Minibinder mutations against a protein-tyrosine-phosphatase

The target was a protein-tyrosine-phosphatase from Clupeocephala.

Target sequence: MLQMCPVTDALLISNARSACNDQLVQQEAVTLCINVSKQQPFPSTRVSTFRVPVYDDPNEDLYKYFDRCADAIHAEAGRGGRTVVYCKNGRSRSATICVAFLMKHQGLTLTEAFQVVKSARSVVEPNPGFWAQLERYEQELQVRRSASSSSNISPT

Starting binder: ESPELRRVAASFKNRMALYRQLAEKSESDEKRERIQRAHDALAREKERRLAREREELAREAGGAPSQ

Modelled complex:
């Protein structure tokens, strides 16, 4: 069955077969495709595209793409668009990027963000390397927020 | 009620409940409002998908018994 799974009102997760179905892209009003794979294609439909060229391998570096992808999803939603994030199977790479977005832009913990993505698409399971990168990102986001709060709240 | 409609509704119910819990735990008005907006947007998406599913079921029922 072809489907794009809604994570939020503006964010969908899917496998590549669904994301490359032009009718489904139009039906779901997709305006941005984030393709988290080395070799999976883009749909033929005229949409904005961005490739994150990684294998589903614990040694791949997704961490360096977290901010850019999360911000692209957030900006697209802010202009009324809808983003599909996909990889070959819609289980690990794409799930990792969706979790990073929820952590950054909804302020969720890693566990909370994963629960949201898992409830939208039950097969998701970031590989252990990507999970470790998400744990690092959670710590980094906490540091950023603490630095910002100290700046704003410290009444020196 | 259709099993498909129940599955769709149940899928959104858990995420909406999670967002309600997170909003209740929020210690700042800004975070709570952000989470509430996310919850409300998800509720609208649920209704859009249920409406689409009902329309498909109605088309199938209306077309089925011509033979």
């Amino acid at each position: 069955m072809l489907q794009m799974c809604p994570v939020t009102d503006a964010l969908l997760i899917s496998n590549a077969r669904s994301a490359c179905n032009d009718q489904l892209v139009q039906q779901e009003a997709v305006t941005l495709c984030i393709n988290v794979s080395k070799q999976q294609p883009f749909p033929s439909t005229r949409v904005s595209t961005f490739r994150v060229p990684v294998y589903d391998d614990p040694n791949e570096d997704l961490y360096k793409y977290f901010d850019r992808c999360a911000d692209a999803i957030h900006a697209e939603a802010g202009r009324g668009g809808r983003t599909v994030v996909y990889c070959k199977n819609g289980r690990s790479r794409s799930a990792t990027i969706c979790v990073a977005f929820l952590m950054k832009h909804q302020g969720l913990t890693l566990t909370e963000a994963f629960q949201v993505v898992k409830s939208a698409r039950s097969v998701v399971e970031p590989n252990p390397g990507f999970w470790a990168q998400l744990e690092r990102y959670e710590q980094e986001l906490q540091v950023r927020r603490s630095a910002s709060s100290s700046s704003n709240i410290s009444p020196t | 009620e259709s099993p498909e409609l129940r599955r769709v509704a149940a899928s959104f119910k858990n995420r909406m409940a999670l967002y309600r819990q997170l909003a209740e735990k929020s210690e700042s008005d800004e975070k709570r409002e952000r989470i509430q907006r996310a919850h409300d947007a998800l509720a609208r998406e649920k209704e859009r998908r249920l409406a689409r599913e009902r329309e498909e079921l109605a088309r199938e029922a209306g077309g089925a018994p011509s033979q």

All structures and binding effects described here were computed, and none was measured.

The first mutant put arginine in place of Glu56, which sat late in the binder's second helix without lasting contact with the target. Predicted affinity increased, and this mutant became the baseline. Arg56 found no steady partner either, so the contacts did not explain the gain.

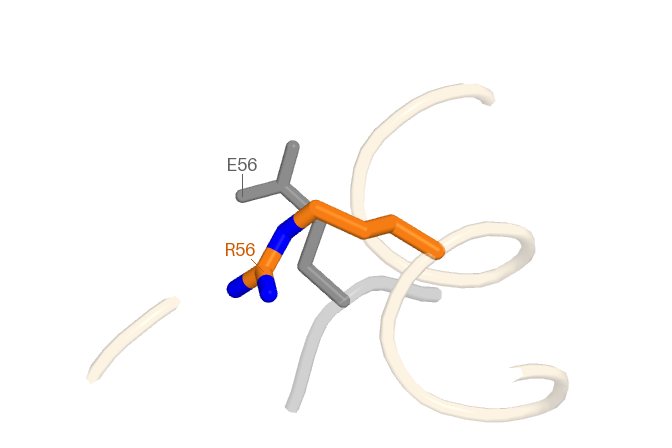
Arginine (orange) in place of binder Glu56 (gray), with no target residue (blue in close-ups) near enough to be drawn. Only one of the repeated predictions is pictured each time, with dashes for its possible hydrogen bonds; a bond that most other predictions lack is treated as absent in the text.

Next came proline in place of Arg15, a first-helix residue that hydrogen-bonded to the backbone of target Pro6 and lay against target Ser119 and Ala120. This was predicted to be severely damaging. No reliable bound structure emerged. Proline cannot donate a hydrogen bond and tends to distort helices, and presumably nothing in this mutant compensated.

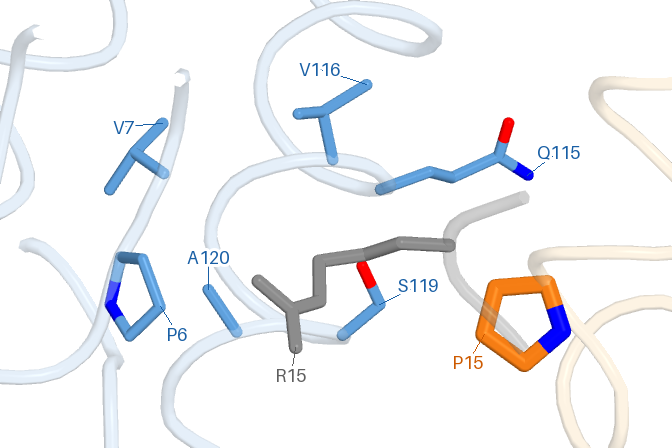
Proline in place of binder Arg15, overlaid on the baseline pose near target Pro6, Ser119 and Ala120.

Leucine was tried in place of Lys31, which formed a salt bridge from the second helix to target Glu112. The mutant was inferior by the score and was dropped. Its placement on the target was uncertain, so the loss of the charge pair was only a possible cause.

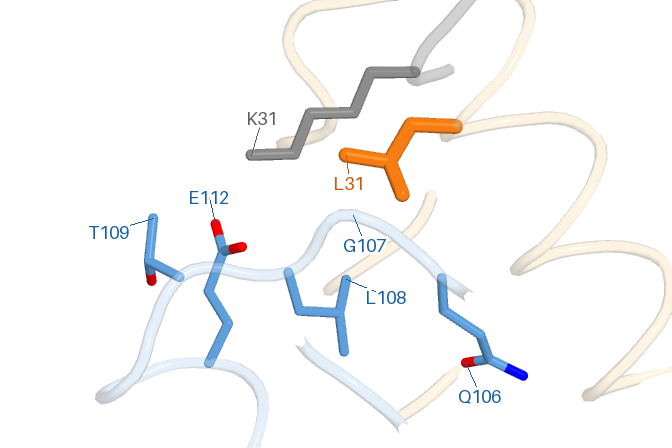
Leucine in place of binder Lys31, with target Gly107, Leu108 and Glu112.

Serine went in place of Ala41, a second-helix residue resting against Asp9 in a target loop. Predicted affinity increased greatly, and Ser41 joined the baseline. The serine hydrogen-bonded to both the backbone and the side chain of Asp9, suggesting that a small hydroxyl suited this polar spot better than a methyl group. The gain came even though binder Leu18 lost touch with target Gln115 and binder Lys31 lost its bridge to target Glu112.

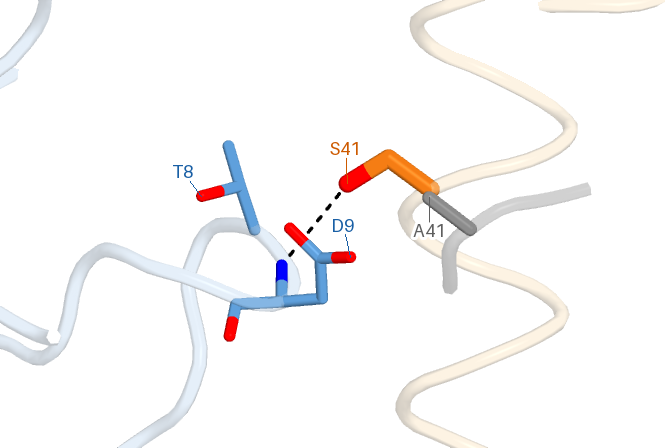
Serine in place of binder Ala41, beside target Thr8 and Asp9.

The following mutant had aspartate in place of Ser41, the new hydrogen-bonding partner of target Asp9. It was predicted to impair binding badly, and serine stayed. Asp41 lay against Asp9 without those bonds, and bringing negative charges together probably added to the cost.

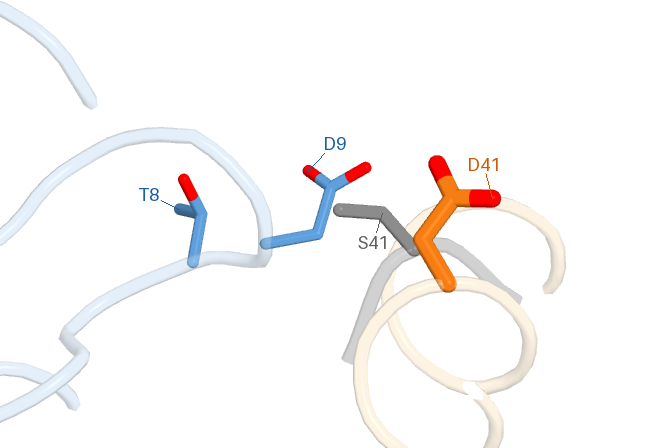
Aspartate in place of binder Ser41, beside target Thr8 and Asp9.

Farther along the second helix, proline was put in place of Arg49, which touched target Pro6 and formed a salt bridge with target Glu28, close to the like charge of target Arg82. Predicted affinity decreased sharply, leaving the baseline as it was. The complex could not be modelled with confidence. Proline likely both removed the charge pair and strained the helix.

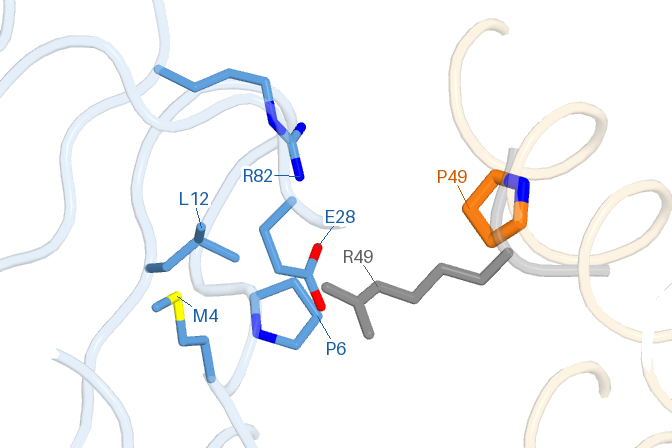
Proline in place of binder Arg49, overlaid on the baseline pose near target Pro6, Glu28 and Arg82.

A double mutant in the same helix had phenylalanine in place of Arg34 and histidine in place of Glu45. Arg34 had leaned on target Gln106, near target Arg145. Glu45 had touched the target's Pro6 and Asp9 and paired with its Arg82, while sitting near its Glu28. The combination was far inferior by the score and was discarded. It gave no dependable pose, and the blame could not be divided between the mutations.

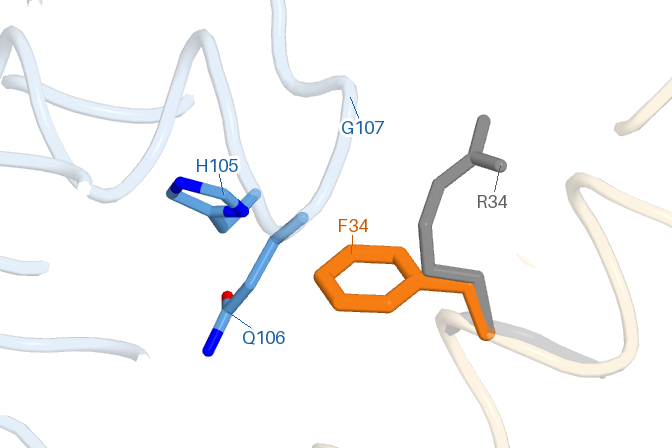
Phenylalanine in place of binder Arg34, overlaid on the baseline pose near target His105, Gln106 and Gly107.

Position 45 was then changed alone, with arginine in place of Glu45, the salt-bridge partner of target Arg82. The mutation was predicted to be highly damaging, so glutamate remained. There was no trustworthy pose to inspect, but attraction to Arg82 had plausibly become repulsion, which the nearby target Glu28 apparently could not offset.

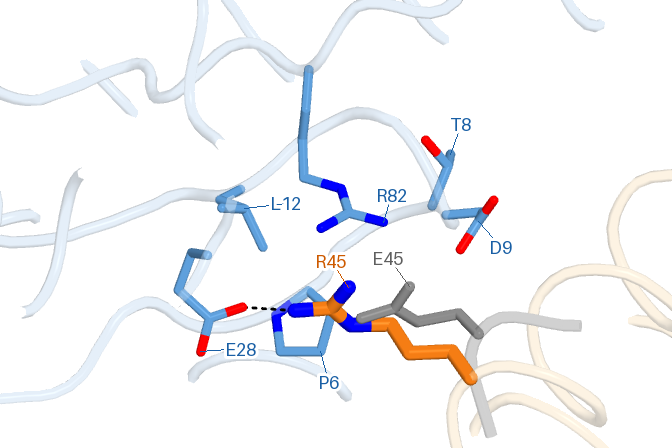
Arginine in place of binder Glu45, with target Pro6, Asp9, Glu28 and Arg82.

Back on the first helix, histidine went in place of Arg15. In this baseline the arginine hydrogen-bonded to the target's Pro6 backbone and Ser119, and lay across its Val116, Ser119 and Ala120. Predicted affinity decreased, and histidine was not kept. His15 preserved the packing and added target Val7, bonding to its backbone, but made neither of arginine's hydrogen bonds, perhaps because it was shorter. Binder Tyr19 also stopped packing against target Gln106, and contacts gained by binder Leu18, Lys31 and Arg49 evidently did not make up the difference.

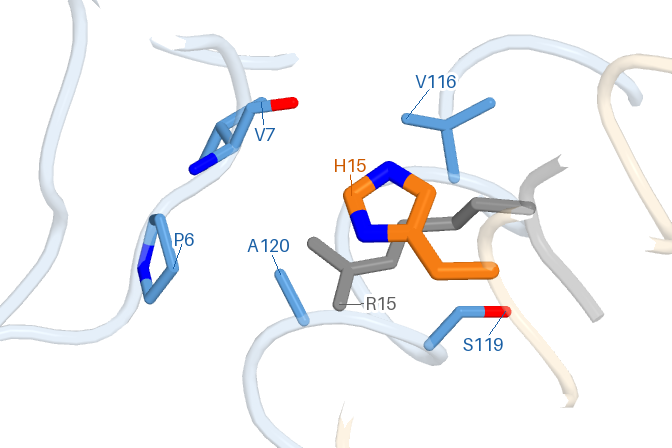
Histidine in place of binder Arg15, with target Pro6, Val7, Val116, Ser119 and Ala120.

Phenylalanine was tested in place of Leu42, a second-helix residue that only grazed target Val7. By the score, this mutant was far inferior to the baseline. The ring contacted target Pro6, Val7 and Thr8, and binder Lys31 regained its salt bridge, but binder Tyr19 lost its hydrogen bond and packing with target Gln106. The added bulk may have disturbed the fit around it.

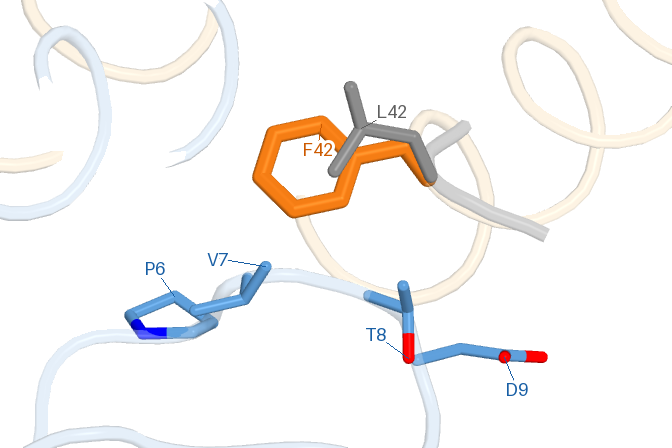
Phenylalanine in place of binder Leu42, with target Pro6, Val7, Thr8 and Asp9.

One helical turn earlier, leucine went in place of Ala38, which touched target Gln106. This was predicted to be advantageous, and Leu38 was carried forward. It kept Gln106 and also reached target Leu108, a hydrophobic contact that probably helped. Elsewhere on the binder, Leu18 and Lys31 recovered their contacts with target Gln115 and Glu112, respectively, while Tyr19 left target Gln106 to hydrogen-bond with the backbone of target Val7.

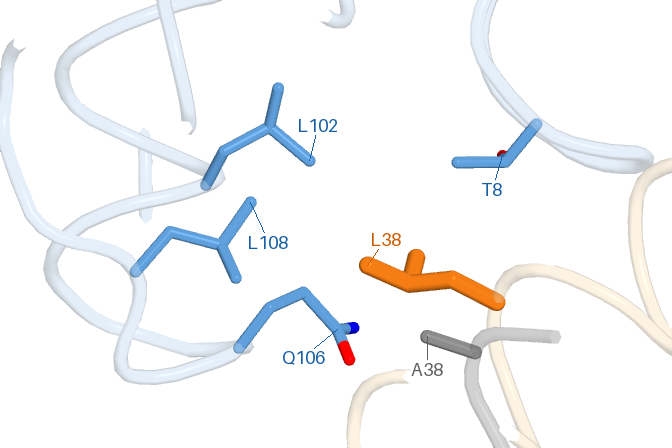
Leucine in place of binder Ala38, with target Thr8, Leu102, Gln106 and Leu108.

Another second-helix mutant had lysine in place of Arg48. The arginine hydrogen-bonded to the target's Gln27 backbone, formed a salt bridge with its Glu28 and lay against its Arg82 despite their like charges. Predicted affinity decreased, so arginine was retained. Lys48 kept only the unfavorable proximity to Arg82, which suggested that arginine's reach and flat guanidinium group mattered beyond its charge.

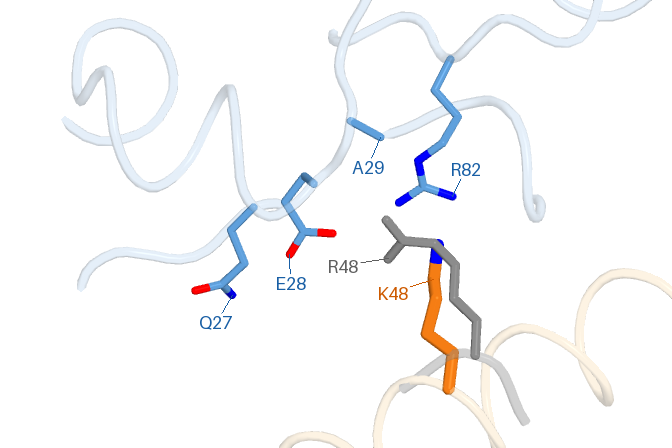
Lysine in place of binder Arg48, with target Gln27, Glu28 and Arg82.

Glutamate was then put in place of Ser41, which still hydrogen-bonded to the backbone and side chain of target Asp9. The mutation was predicted to impair binding and was set aside. Glu41 touched Asp9 without bonding to it, and binder Arg48 no longer packed against target Arg82. As with aspartate, lost hydrogen bonds and charge repulsion were the likely causes.

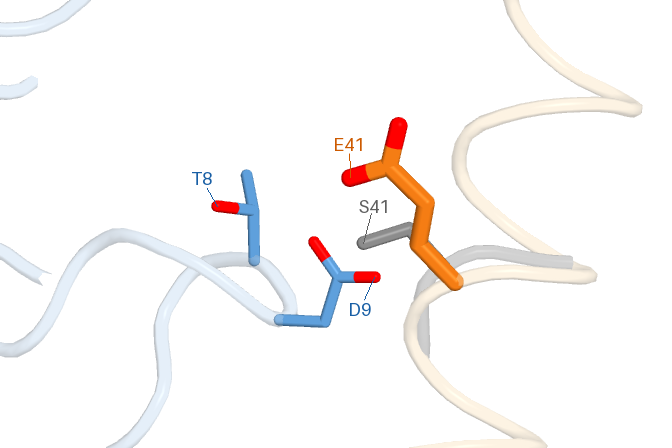
Glutamate in place of binder Ser41, beside target Thr8 and Asp9.

Lysine in place of Ser41 brought the opposite charge to the same site facing target Asp9. Predicted affinity decreased steeply, and serine again stayed. Lys41 rested against Asp9 but formed no salt bridge, and binder Arg44 lost its own bridge to that residue. Binder Arg15 also lost its bond to target Ser119, and binder Leu38 left target Leu108, although binder Leu18 picked up target Val116. Size and hydrogen-bond geometry seemed to count for more here than complementary charge.

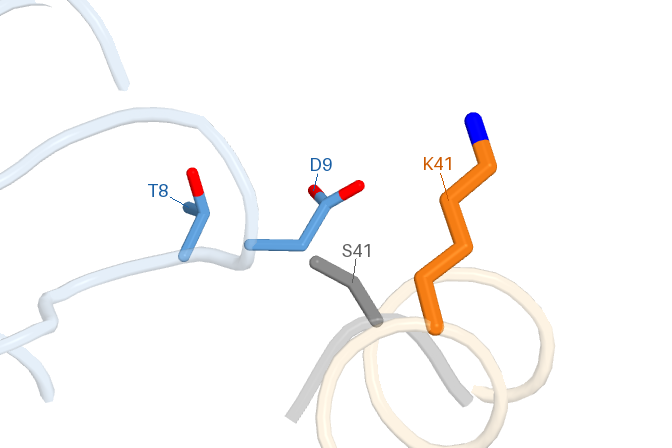
Lysine in place of binder Ser41, beside target Thr8 and Asp9.

Asparagine in place of Ser41 was combined with aspartate in place of Glu45, altering the binder's hydrogen-bond partner for target Asp9 and its salt-bridge partner for target Arg82. Together they were predicted to be very damaging, and neither was kept. Asn41 merely touched Asp9, while the shorter Asp45 held the bridge but no longer packed against target Pro6 or Asp9. Binder Arg15, Leu38 and Arg44 suffered the same losses as in the Lys41 mutant. Either mutation, or both, could have been responsible.

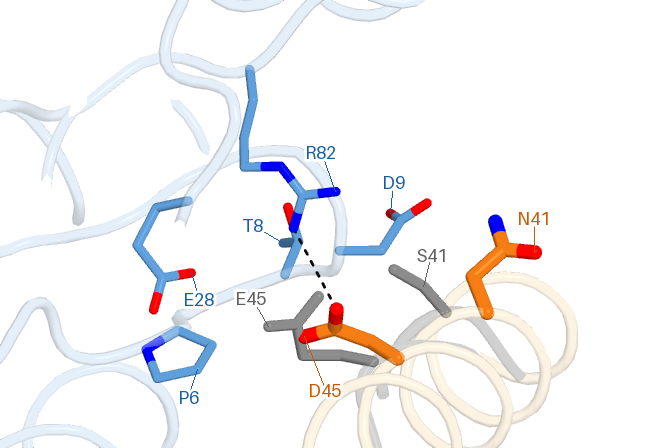
Asparagine in place of binder Ser41 and aspartate in place of binder Glu45, with target Pro6, Asp9 and Arg82.

On the first helix, proline in place of Arg15 was paired with isoleucine in place of Leu18. Arg15 had bonded to the target's Pro6 backbone and Ser119 and lain against its Ser119 and Ala120, while Leu18 had touched target Gln115. Predicted affinity increased greatly, and the pair entered the baseline. The binder shifted on the target, with Pro15 against Ser119 and Ala120, and Ile18 across target Gln115, Val116 and Ser119. Binder Ser11 and Asn14 gained contact with target Pro6 and Ser119, respectively. Binder Ser41 traded its hydrogen bonds to target Asp9 for simple packing, and binder Leu38 left target Leu108.

Compact side chains may have let the helix settle into a different fit. Proline alone had fared badly, but in a baseline lacking Leu38 and Ser41, and isoleucine was never tried alone, so neither mutation could be credited separately.

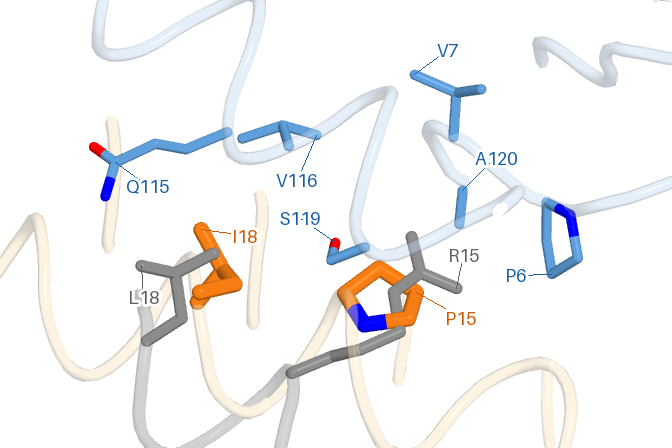
Proline in place of binder Arg15 and isoleucine in place of binder Leu18, with target Gln115, Val116, Ser119 and Ala120.

That mutant was the best overall and far superior to the start by the score. It carried Pro15, Ile18, Leu38, Ser41 and Arg56, and its interface was predicted with confidence.

Final binder: ESPELRRVAASFKNPMAIYRQLAEKSESDEKRERIQRLHDSLAREKERRLARERERLAREAGGAPSQ

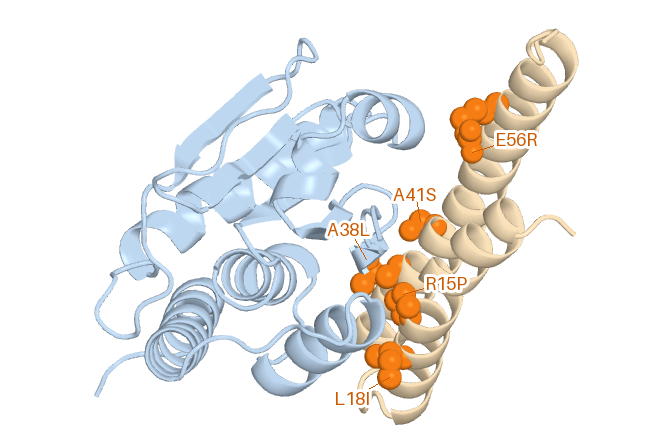
The final complex, with the target pale blue, the binder pale orange and side chains that differ from the start as orange spheres.

On the binder's first helix, the predictions favored compact, nonpolar side chains against target Gln115, Val116, Ser119 and Ala120, supplied by Pro15 and Ile18 as a pair, with binder Tyr19 bonding to the target's Val7 backbone. On the second helix they favored lysine at 31 facing target Glu112, leucine over alanine at 38 beside target Gln106, and leucine over phenylalanine at 42 by target Thr8. A small serine did best at 41, opposite target Asp9, although its hydrogen bonds did not survive the final shift. Farther along, they favored glutamate at 45 for target Arg82 and arginine at 49 for target Glu28. Arginine was also preferred at 48, which had no steady contact in the final pose, and at 56, which ended up against target Gln27 alongside binder Arg52 and Glu53.

The predictions disfavored larger or charged residues at 41, an aromatic ring at 42, charge reversal at 45, leucine at 31, lysine at 48, proline at 49, and histidine or proline at 15 as a lone mutation.